# Side-chain edits in a minibinder for a Flavobacteriaceae STAS/SEC14 domain-containing protein

The target is a STAS/SEC14 domain-containing protein from Flavobacteriaceae.

Target sequence: MIDNEDYTFKEVNIGKLQYNEKYIIAIFNEGVDINFKNFSEVATIIKSQFENRPFGFIANRVNSYSINLSDADRFNKTFPNVKAYAVVAHNSITERVFEIEERFFKFNRKSFRDLGGAIDWVENTLSCIE

Starting binder sequence: SDPETERLIRELSDALAEALRRPEPPSSIRQLRRALVAFVDYNPEYREDIAEVLRRLQEMIDA

This is the structural model for those sequences.
Amino acid sequence: MIDNEDYTFKEVNIGKLQYNEKYIIAIFNEGVDINFKNFSEVATIIKSQFENRPFGFIANRVNSYSINLSDADRFNKTFPNVKAYAVVAHNSITERVFEIEERFFKFNRKSFRDLGGAIDWVENTLSCIE
Amino acid sequence: SDPETERLIRELSDALAEALRRPEPPSSIRQLRRALVAFVDYNPEYREDIAEVLRRLQEMIDA
Repeated sequence: MIDNEDYTFKEVNIGKLQYNEKYIIAIFNEGVDINFKNFSEVATIIKSQFENRPFGFIANRVNSYSINLSDADRFNKTFPNVKAYAVVAHNSITERVFEIEERFFKFNRKSFRDLGGAIDWVENTLSCIE
Repeated sequence: SDPETERLIRELSDALAEALRRPEPPSSIRQLRRALVAFVDYNPEYREDIAEVLRRLQEMIDA
């Protein structure tokens, strides 16, 4: 978790969020099975914070959880303004899961070994959209 | 067959061998299994290729 005075911090049903005007960092709970329904609290925060503006989503996977991939199409359609979707993978199992998920998601998606690299990529990606 | 999928299967086998030497949390193993089940459902032509990986994952969950 990055400690930065510019972040807003929120706890939600499936984890913890840190966000600013450009991107949101999520740490989801150990063992949760994320689906479109239980993601709704996160979705509300995203819509309120970013509205229609391009933004970055950073999944910092410090915990092991699953995403219901049958919901991937709904996620793809609901967040068209996610312009950078970074996954921080802390082990090889998580990296393999990321590669499998790539087949379901339509986002501009990339994996990283550390949070700093993910943030840099997201910021650079967003700066190129303007 | 698709070279990218063949590489993925090789890398899955390597990751499982490493996981046997370094214990993984049960949720990590379940996470991977769920993703692979979904993958095979959408890509049934790879069911046979991934069957051994799925079998090994189930053994790790059962242990």

All structures and binding effects described here are inferred by computation, not observed in experiments.

## Binder contacts along the target's Ile93–Phe104 helix

The F39I mutant is predicted to bind far worse than the starting design. Phe39, in the binder's helix 2, lies against target Ile100 and Arg103, whereas the mutant has no reliably modelled binding mode. Isoleucine is also hydrophobic, but it probably cannot replace the reach and flat face of the ring. The starting design remains the running best.

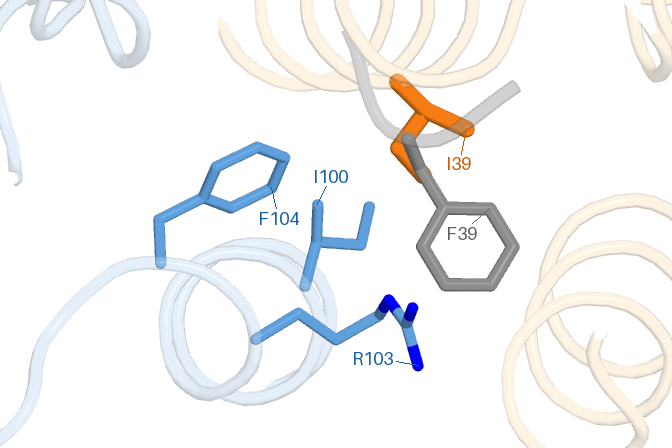
Edit F39I near target Ile100, Arg103 and Phe104, with the old side chain in gray, the new one in orange and target residues in blue. Each close-up shows one of several predicted models, with close polar atoms joined by dashes; the description keeps to bonds found in a majority of the models.

With E24D, predicted affinity decreases. Glu24 sits in the binder loop between helices 1 and 2 and rests against target Ile93. Aspartate keeps the charge but is one methylene shorter, so it may offer Ile93 less nonpolar surface. The mutant's placement is too uncertain to confirm this, and Glu24 stays.

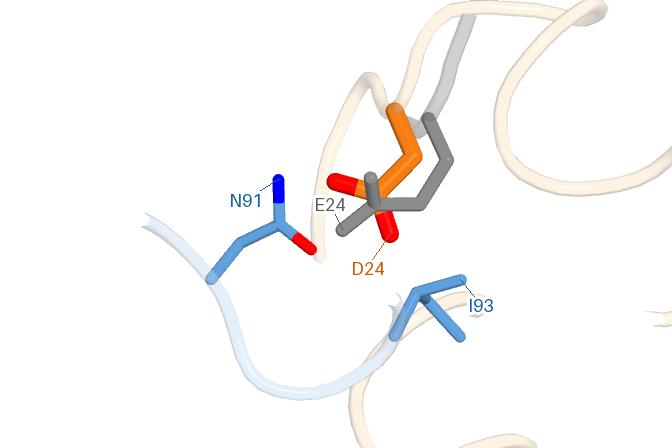
Edit E24D beside target Asn91 and Ile93.

The L12Y mutant comes out far behind in the prediction. Leu12, in binder helix 1, touches target Arg96, and with tyrosine there the complex cannot be modelled with confidence. A long, rigid ring with a polar tip may fit poorly in a space suited to leucine, which is retained.

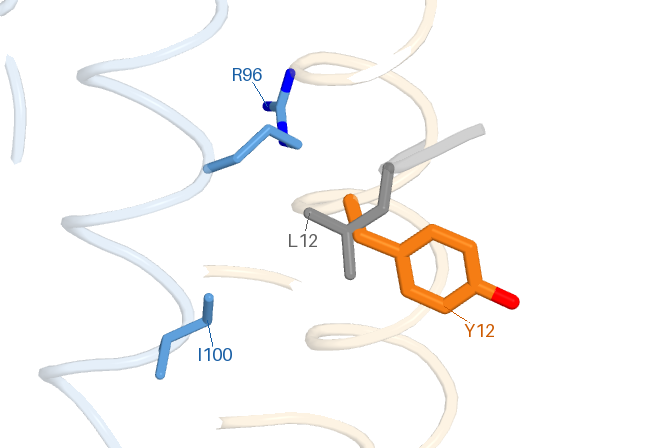
Edit L12Y, overlaid on the earlier design's pose, with target Arg96 and Ile100.

Together, F39E and Y42H are expected to reduce affinity sharply. In binder helix 2, Phe39 covers target Ile100 and Arg103, and Tyr42 meets target Phe104. Both replacements are more polar, which plausibly suits this largely hydrophobic surface badly. No dependable pose emerges, the effects of the two edits cannot be separated, and neither is kept.

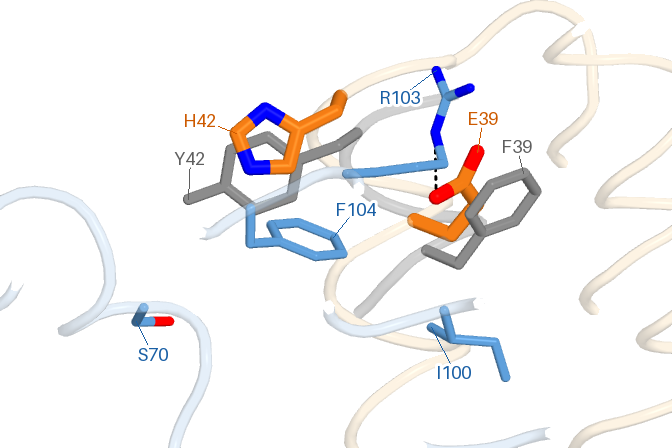
Edits F39E and Y42H with target Ser70, Ile100, Arg103 and Phe104.

The mutant combining L32I and Y42E is predicted to destabilize the complex severely. Leu32, in binder helix 2, nestles against target Ile93 and Val97, and isoleucine moves its branch point closer to the backbone. Glutamate at binder position 42 would put a charge beside target Phe104. Either edit could be responsible, since the new contacts cannot be assigned, and the running best is unchanged.

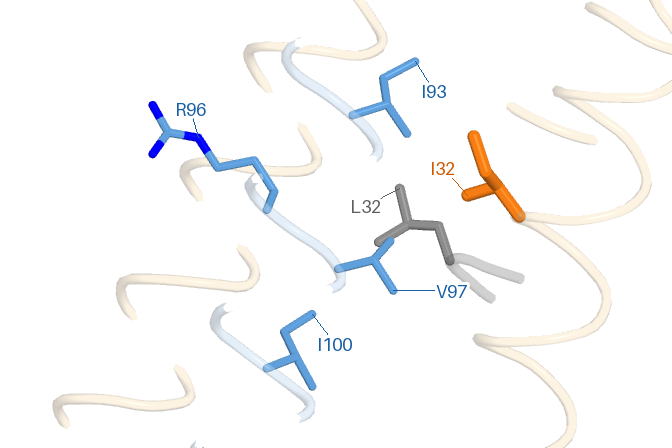
Edit L32I among target Ile93, Arg96, Val97 and Ile100.

## Helix 2 and the target's loops

S28R is predicted to stabilize the complex. Near the start of binder helix 2, Ser28 only grazes target Ser64 and Ile93, while Arg28 extends along target Asn91 and Ile93. The long side chain appears to cover surface that serine leaves open, although binder Gln31 loses its contact with target Ser66. This mutant becomes the running best.

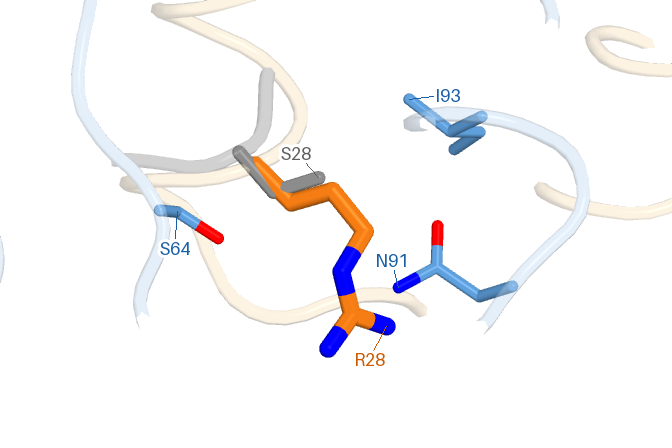
Edit S28R near target Ser64, Asn91 and Ile93.

Predicted affinity decreases steeply when Q31E is paired with R34E. In binder helix 2, Gln31 hydrogen-bonds to the backbone of target Tyr65 and touches Tyr65 and Val97, while Arg34 hydrogen-bonds to target Ser66. The edits remove hydrogen-bond donors and bring negative charge near target Asp33, which forms a salt bridge with Arg34 in the starting design. Repulsion is a possible cause, but the mutant's pose is unreliable and neither edit is tested alone. Both are dropped.

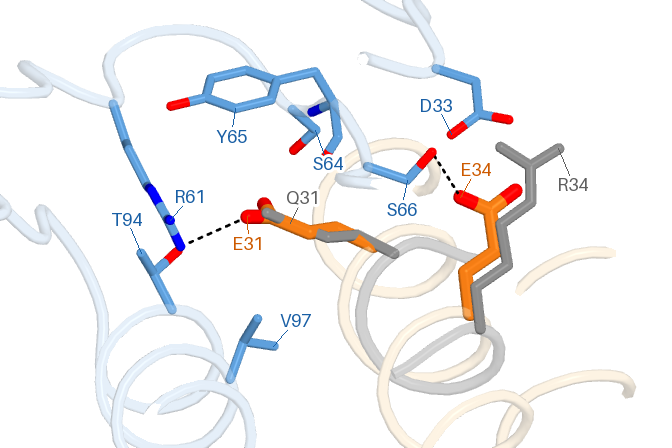
Edits Q31E and R34E with target Asp33, Arg61, Ser64, Tyr65, Ser66 and Val97.

## The patch around target Ser70 and Phe104

The Y42F mutant is predicted to bind about as well as the running best. Binder Tyr42 now touches target Ser70 as well as Phe104, whereas Phe42 keeps only Phe104. Elsewhere, binder Gln31 regains target Ser66. The tyrosine hydroxyl thus seems to contribute little, but with no advantage to removing it, Tyr42 stays.

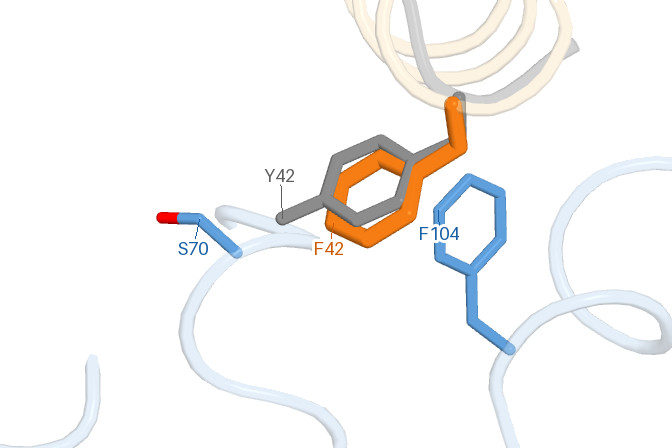
Edit Y42F beside target Ser70 and Phe104.

Y42L comes out far behind the running best in the prediction. It replaces the binder ring that meets target Ser70 and Phe104 with a smaller aliphatic group, and the mutant finds no well-defined position on the target. Leucine is chemically reasonable beside phenylalanine, so the old contacts do not explain the result in this sequence. The edit is set aside.

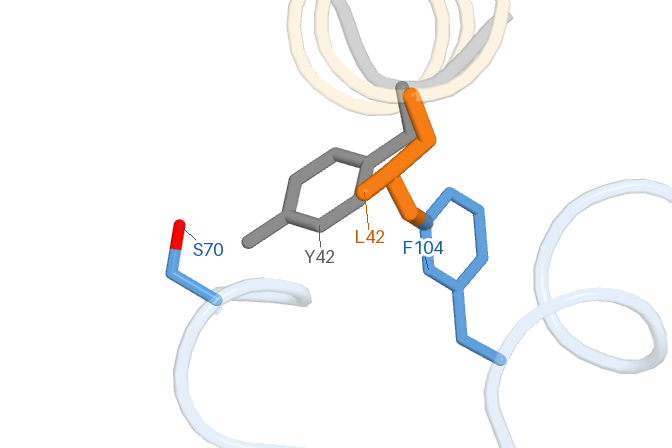
Edit Y42L beside target Ser70 and Phe104.

## Helix 1 and the middle of helix 2

L12E is expected to reduce affinity greatly. Binder Leu12 lies against target Arg96, so glutamate might seem a natural salt-bridge partner, yet no credible complex is obtained. Together with L12Y, this suggests that the position needs a compact nonpolar side chain, perhaps partly to support the binder's own fold. Leu12 is retained.

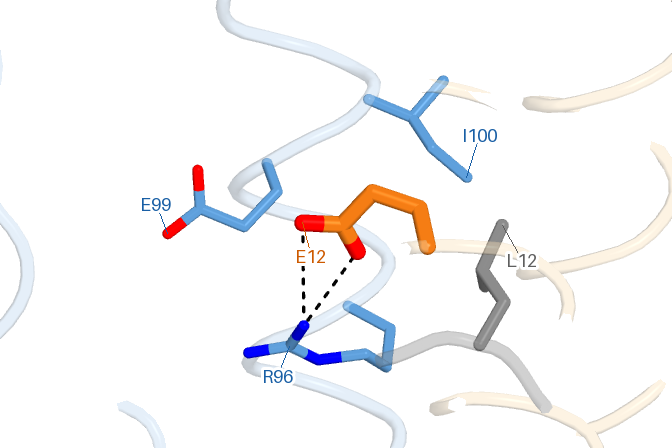
Edit L12E near target Arg96, Glu99 and Ile100.

With E11S and Q31I together, predicted affinity increases greatly. Glu11, in binder helix 1, forms a salt bridge with target Arg96 but also sits near the like charge of target Glu99. Ser11 gives up the bridge and hydrogen-bonds to Glu99 instead. In helix 2, Ile31 loses glutamine's hydrogen bond to the target Tyr65 backbone but fits against Ser64, Tyr65, Ser66 and Val97. Binder Leu32 also gains target Arg96, while binder Phe39 loses target Ile100. Relief of repulsion and closer nonpolar packing may both contribute, though their shares are unknown. Both edits enter the running best.

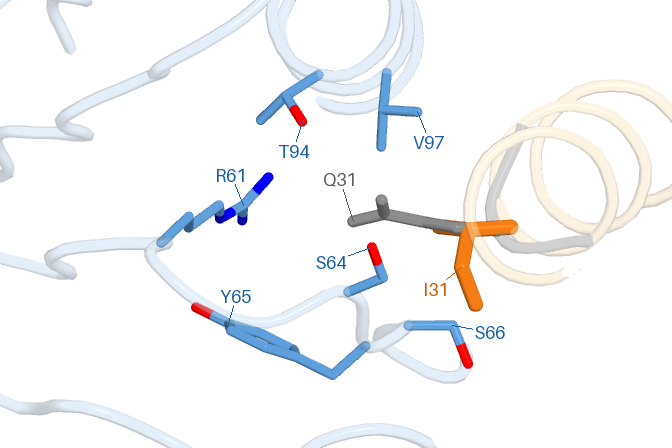
Edit Q31I among target Arg61, Ser64, Tyr65, Ser66, Thr94 and Val97.

The L8F mutant is predicted to bind much worse. Leu8, in binder helix 1, contacts target Ile100, and Phe8 keeps that contact while also reaching Glu99. The contacts alone therefore do not account for the loss, although the larger ring may crowd the site. Leu8 stays.

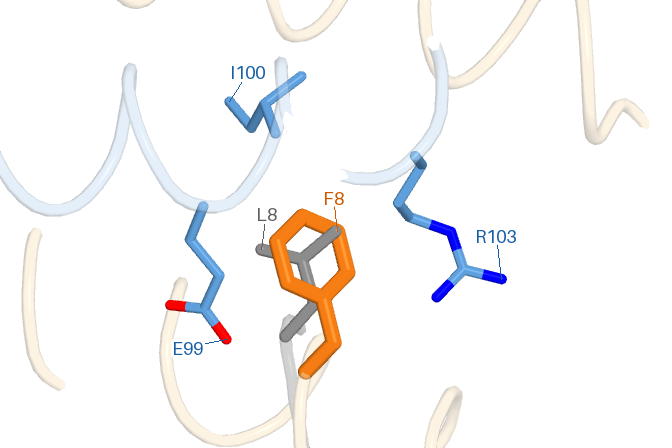
Edit L8F near target Glu99, Ile100 and Arg103.

I31L is predicted to destabilize the complex markedly. Like Ile31, binder Leu31 touches target Ser64, Tyr65 and Ser66, but it does not reach Val97. Since these side chains are isomers, the difference probably lies in shape, with isoleucine's branch near the backbone fitting this site better. The running best keeps Ile31.

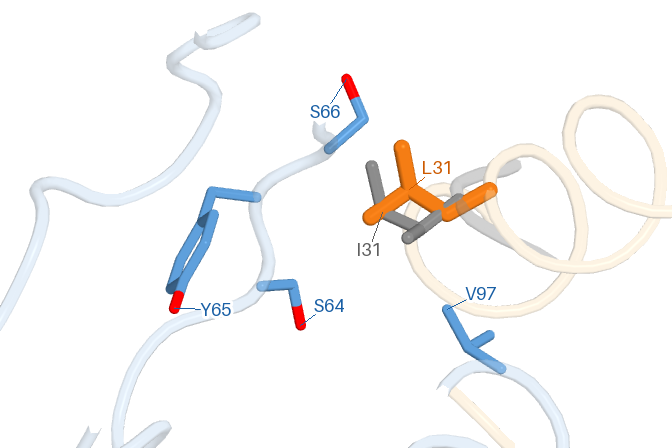
Edit I31L with target Ser64, Tyr65, Ser66 and Val97.

The mutant carrying L12F and R28M comes out far behind in the prediction. Binder Leu12 makes only glancing contact with target Arg96 and Ile100 at this stage, while Arg28 lies along target Asn91 and Ile93. Phenylalanine adds bulk, as tyrosine does in L12Y, and methionine removes arginine's charged head. With no trustworthy geometry for the pair, the loss cannot be assigned to either, and both are discarded.

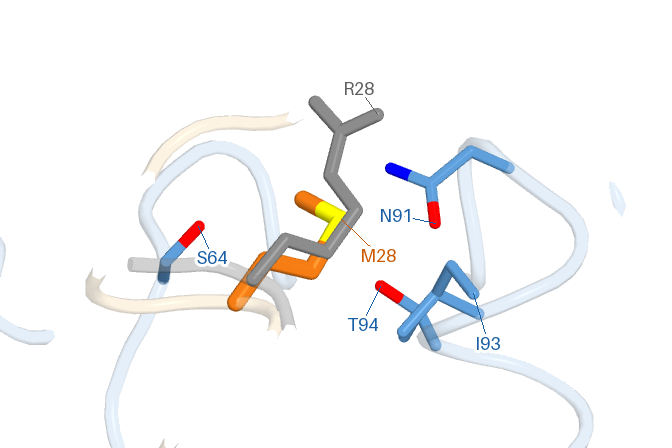
Edit R28M near target Ser64, Asn91, Ile93 and Thr94.

Combining S11A with R28K is expected to reduce affinity drastically. Alanine cannot make binder Ser11's hydrogen bond to target Glu99. Lysine keeps the charge of binder Arg28 but lacks its broad guanidinium group to lay against target Asn91 and Ile93. Either difference could matter, and the modelled arrangement is too uncertain to decide. The running best is unchanged.

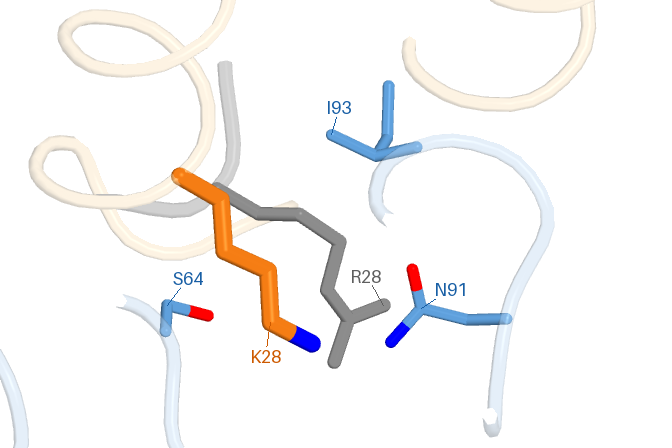
Edit R28K near target Ser64, Asn91 and Ile93.

## Both ends of the helix 2 contact surface

Y42L, now made in a binder carrying Ser11 and Ile31, is predicted to bind better than the running best. Leu42 preserves tyrosine's contacts with target Ser70 and Phe104 and adds target Leu69, a good hydrophobic match. Elsewhere, binder Glu4 gains a salt bridge to target Arg103, binder Leu8 reaches target Glu99, and binder Ile29 meets target Ile93.

Binder Ile31 loses target Val97, so that contact alone is unlikely to explain the I31L result. These scattered changes suggest a small reseating of the binder, perhaps made possible by E11S and Q31I, the only differences from the earlier Y42L mutant. Leu42 is carried forward.

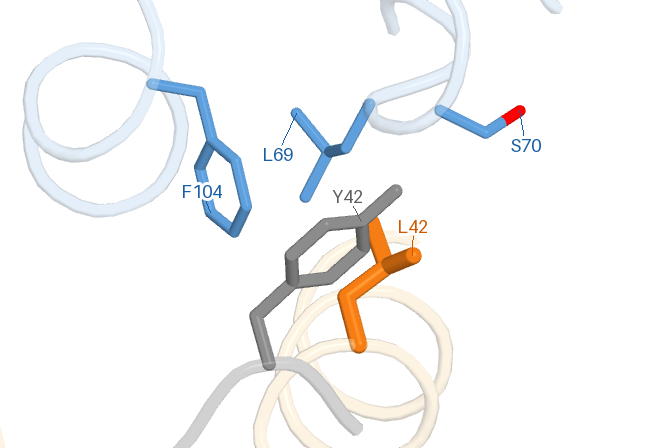
Edit Y42L with target Leu69, Ser70 and Phe104.

With R28E, predicted affinity decreases. Binder Glu28 maintains arginine's contacts with target Asn91 and Ile93 and even hydrogen-bonds to Asn91. Binder Ser11 gains target Arg96, but binder Leu8 loses target Glu99 and binder Glu24 loses target Ile93. The reversed charge or these wider shifts may outweigh the new hydrogen bond, and Arg28 stays.

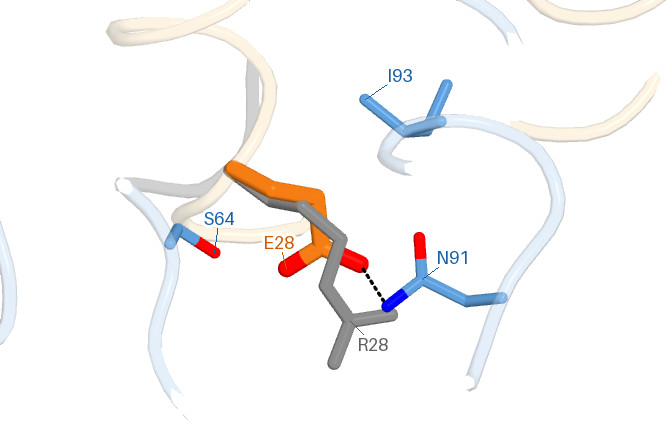
Edit R28E beside target Ser64, Asn91 and Ile93.

The R28H mutant comes out behind in the prediction. Binder His28 still touches target Ile93 but contacts Ser64 in place of Asn91. Read alongside serine and glutamate at this position, the result suggests that arginine's length and head group suit the site together, and that touching Asn91 is only part of its advantage. The edit is not kept.

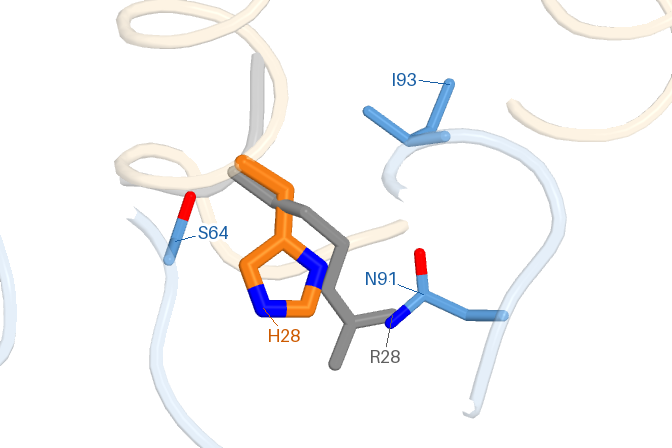
Edit R28H beside target Ser64, Asn91 and Ile93.

## The interface as a whole

The overall best design carries E11S, S28R, Q31I and Y42L. It is predicted to bind far better than the starting design, and its interface is modelled with confidence.

Final binder sequence: SDPETERLIRSLSDALAEALRRPEPPSRIRILRRALVAFVDLNPEYREDIAEVLRRLQEMIDA

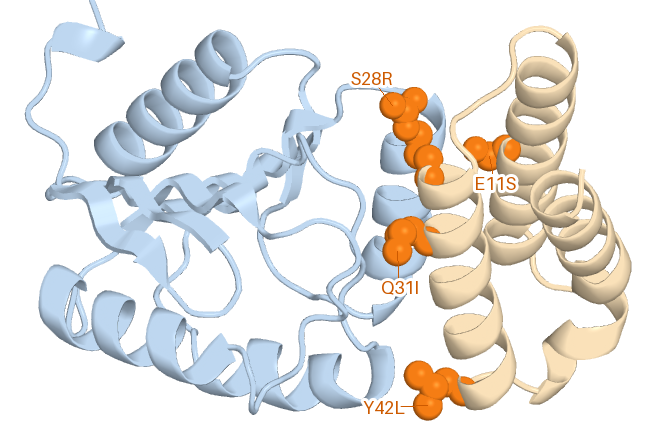
The whole final complex, with the target in pale blue, the binder in pale orange and the side chains that differ from the start as orange spheres.

The predictions favor a hydrophobic binder face along the target helix from Ile93 to Phe104. Binder Leu8, Leu32, Ala35, Leu36 and Phe39 cover target Val97 and Ile100, with Phe39 also reaching Arg103 and Phe104, and binder Leu12 rests against target Arg96. Shape appears to matter as much as hydrophobicity: the preferred side chains are leucine at binder positions 8 and 12, a ring at 39, and isoleucine at 31 against the target's Ser64–Ser66 loop. Leucine at binder position 42 suits target Leu69, Ser70 and Phe104, but is favored only once Ser11 and Ile31 are present.

Around this core, the predictions favor long side chains near target Ile93, namely binder Glu24 and Arg28. The final model also places a small hydrogen-bonding residue, binder Ser11, by target Arg96 and Glu99, although it is never tested alone. Binder Arg34 hydrogen-bonds to target Ser66 and the backbone of target Gly31 and Val32, and binder Glu4 pairs with target Arg103.

The predictions disfavor aromatic bulk at binder positions 8 and 12, acids at 12 and 28, histidine at 28, a shorter acid at 24, leucine at 31 and isoleucine at 39. Acids at 31, 34, 39 and 42 also look best avoided, though that evidence comes only from paired edits.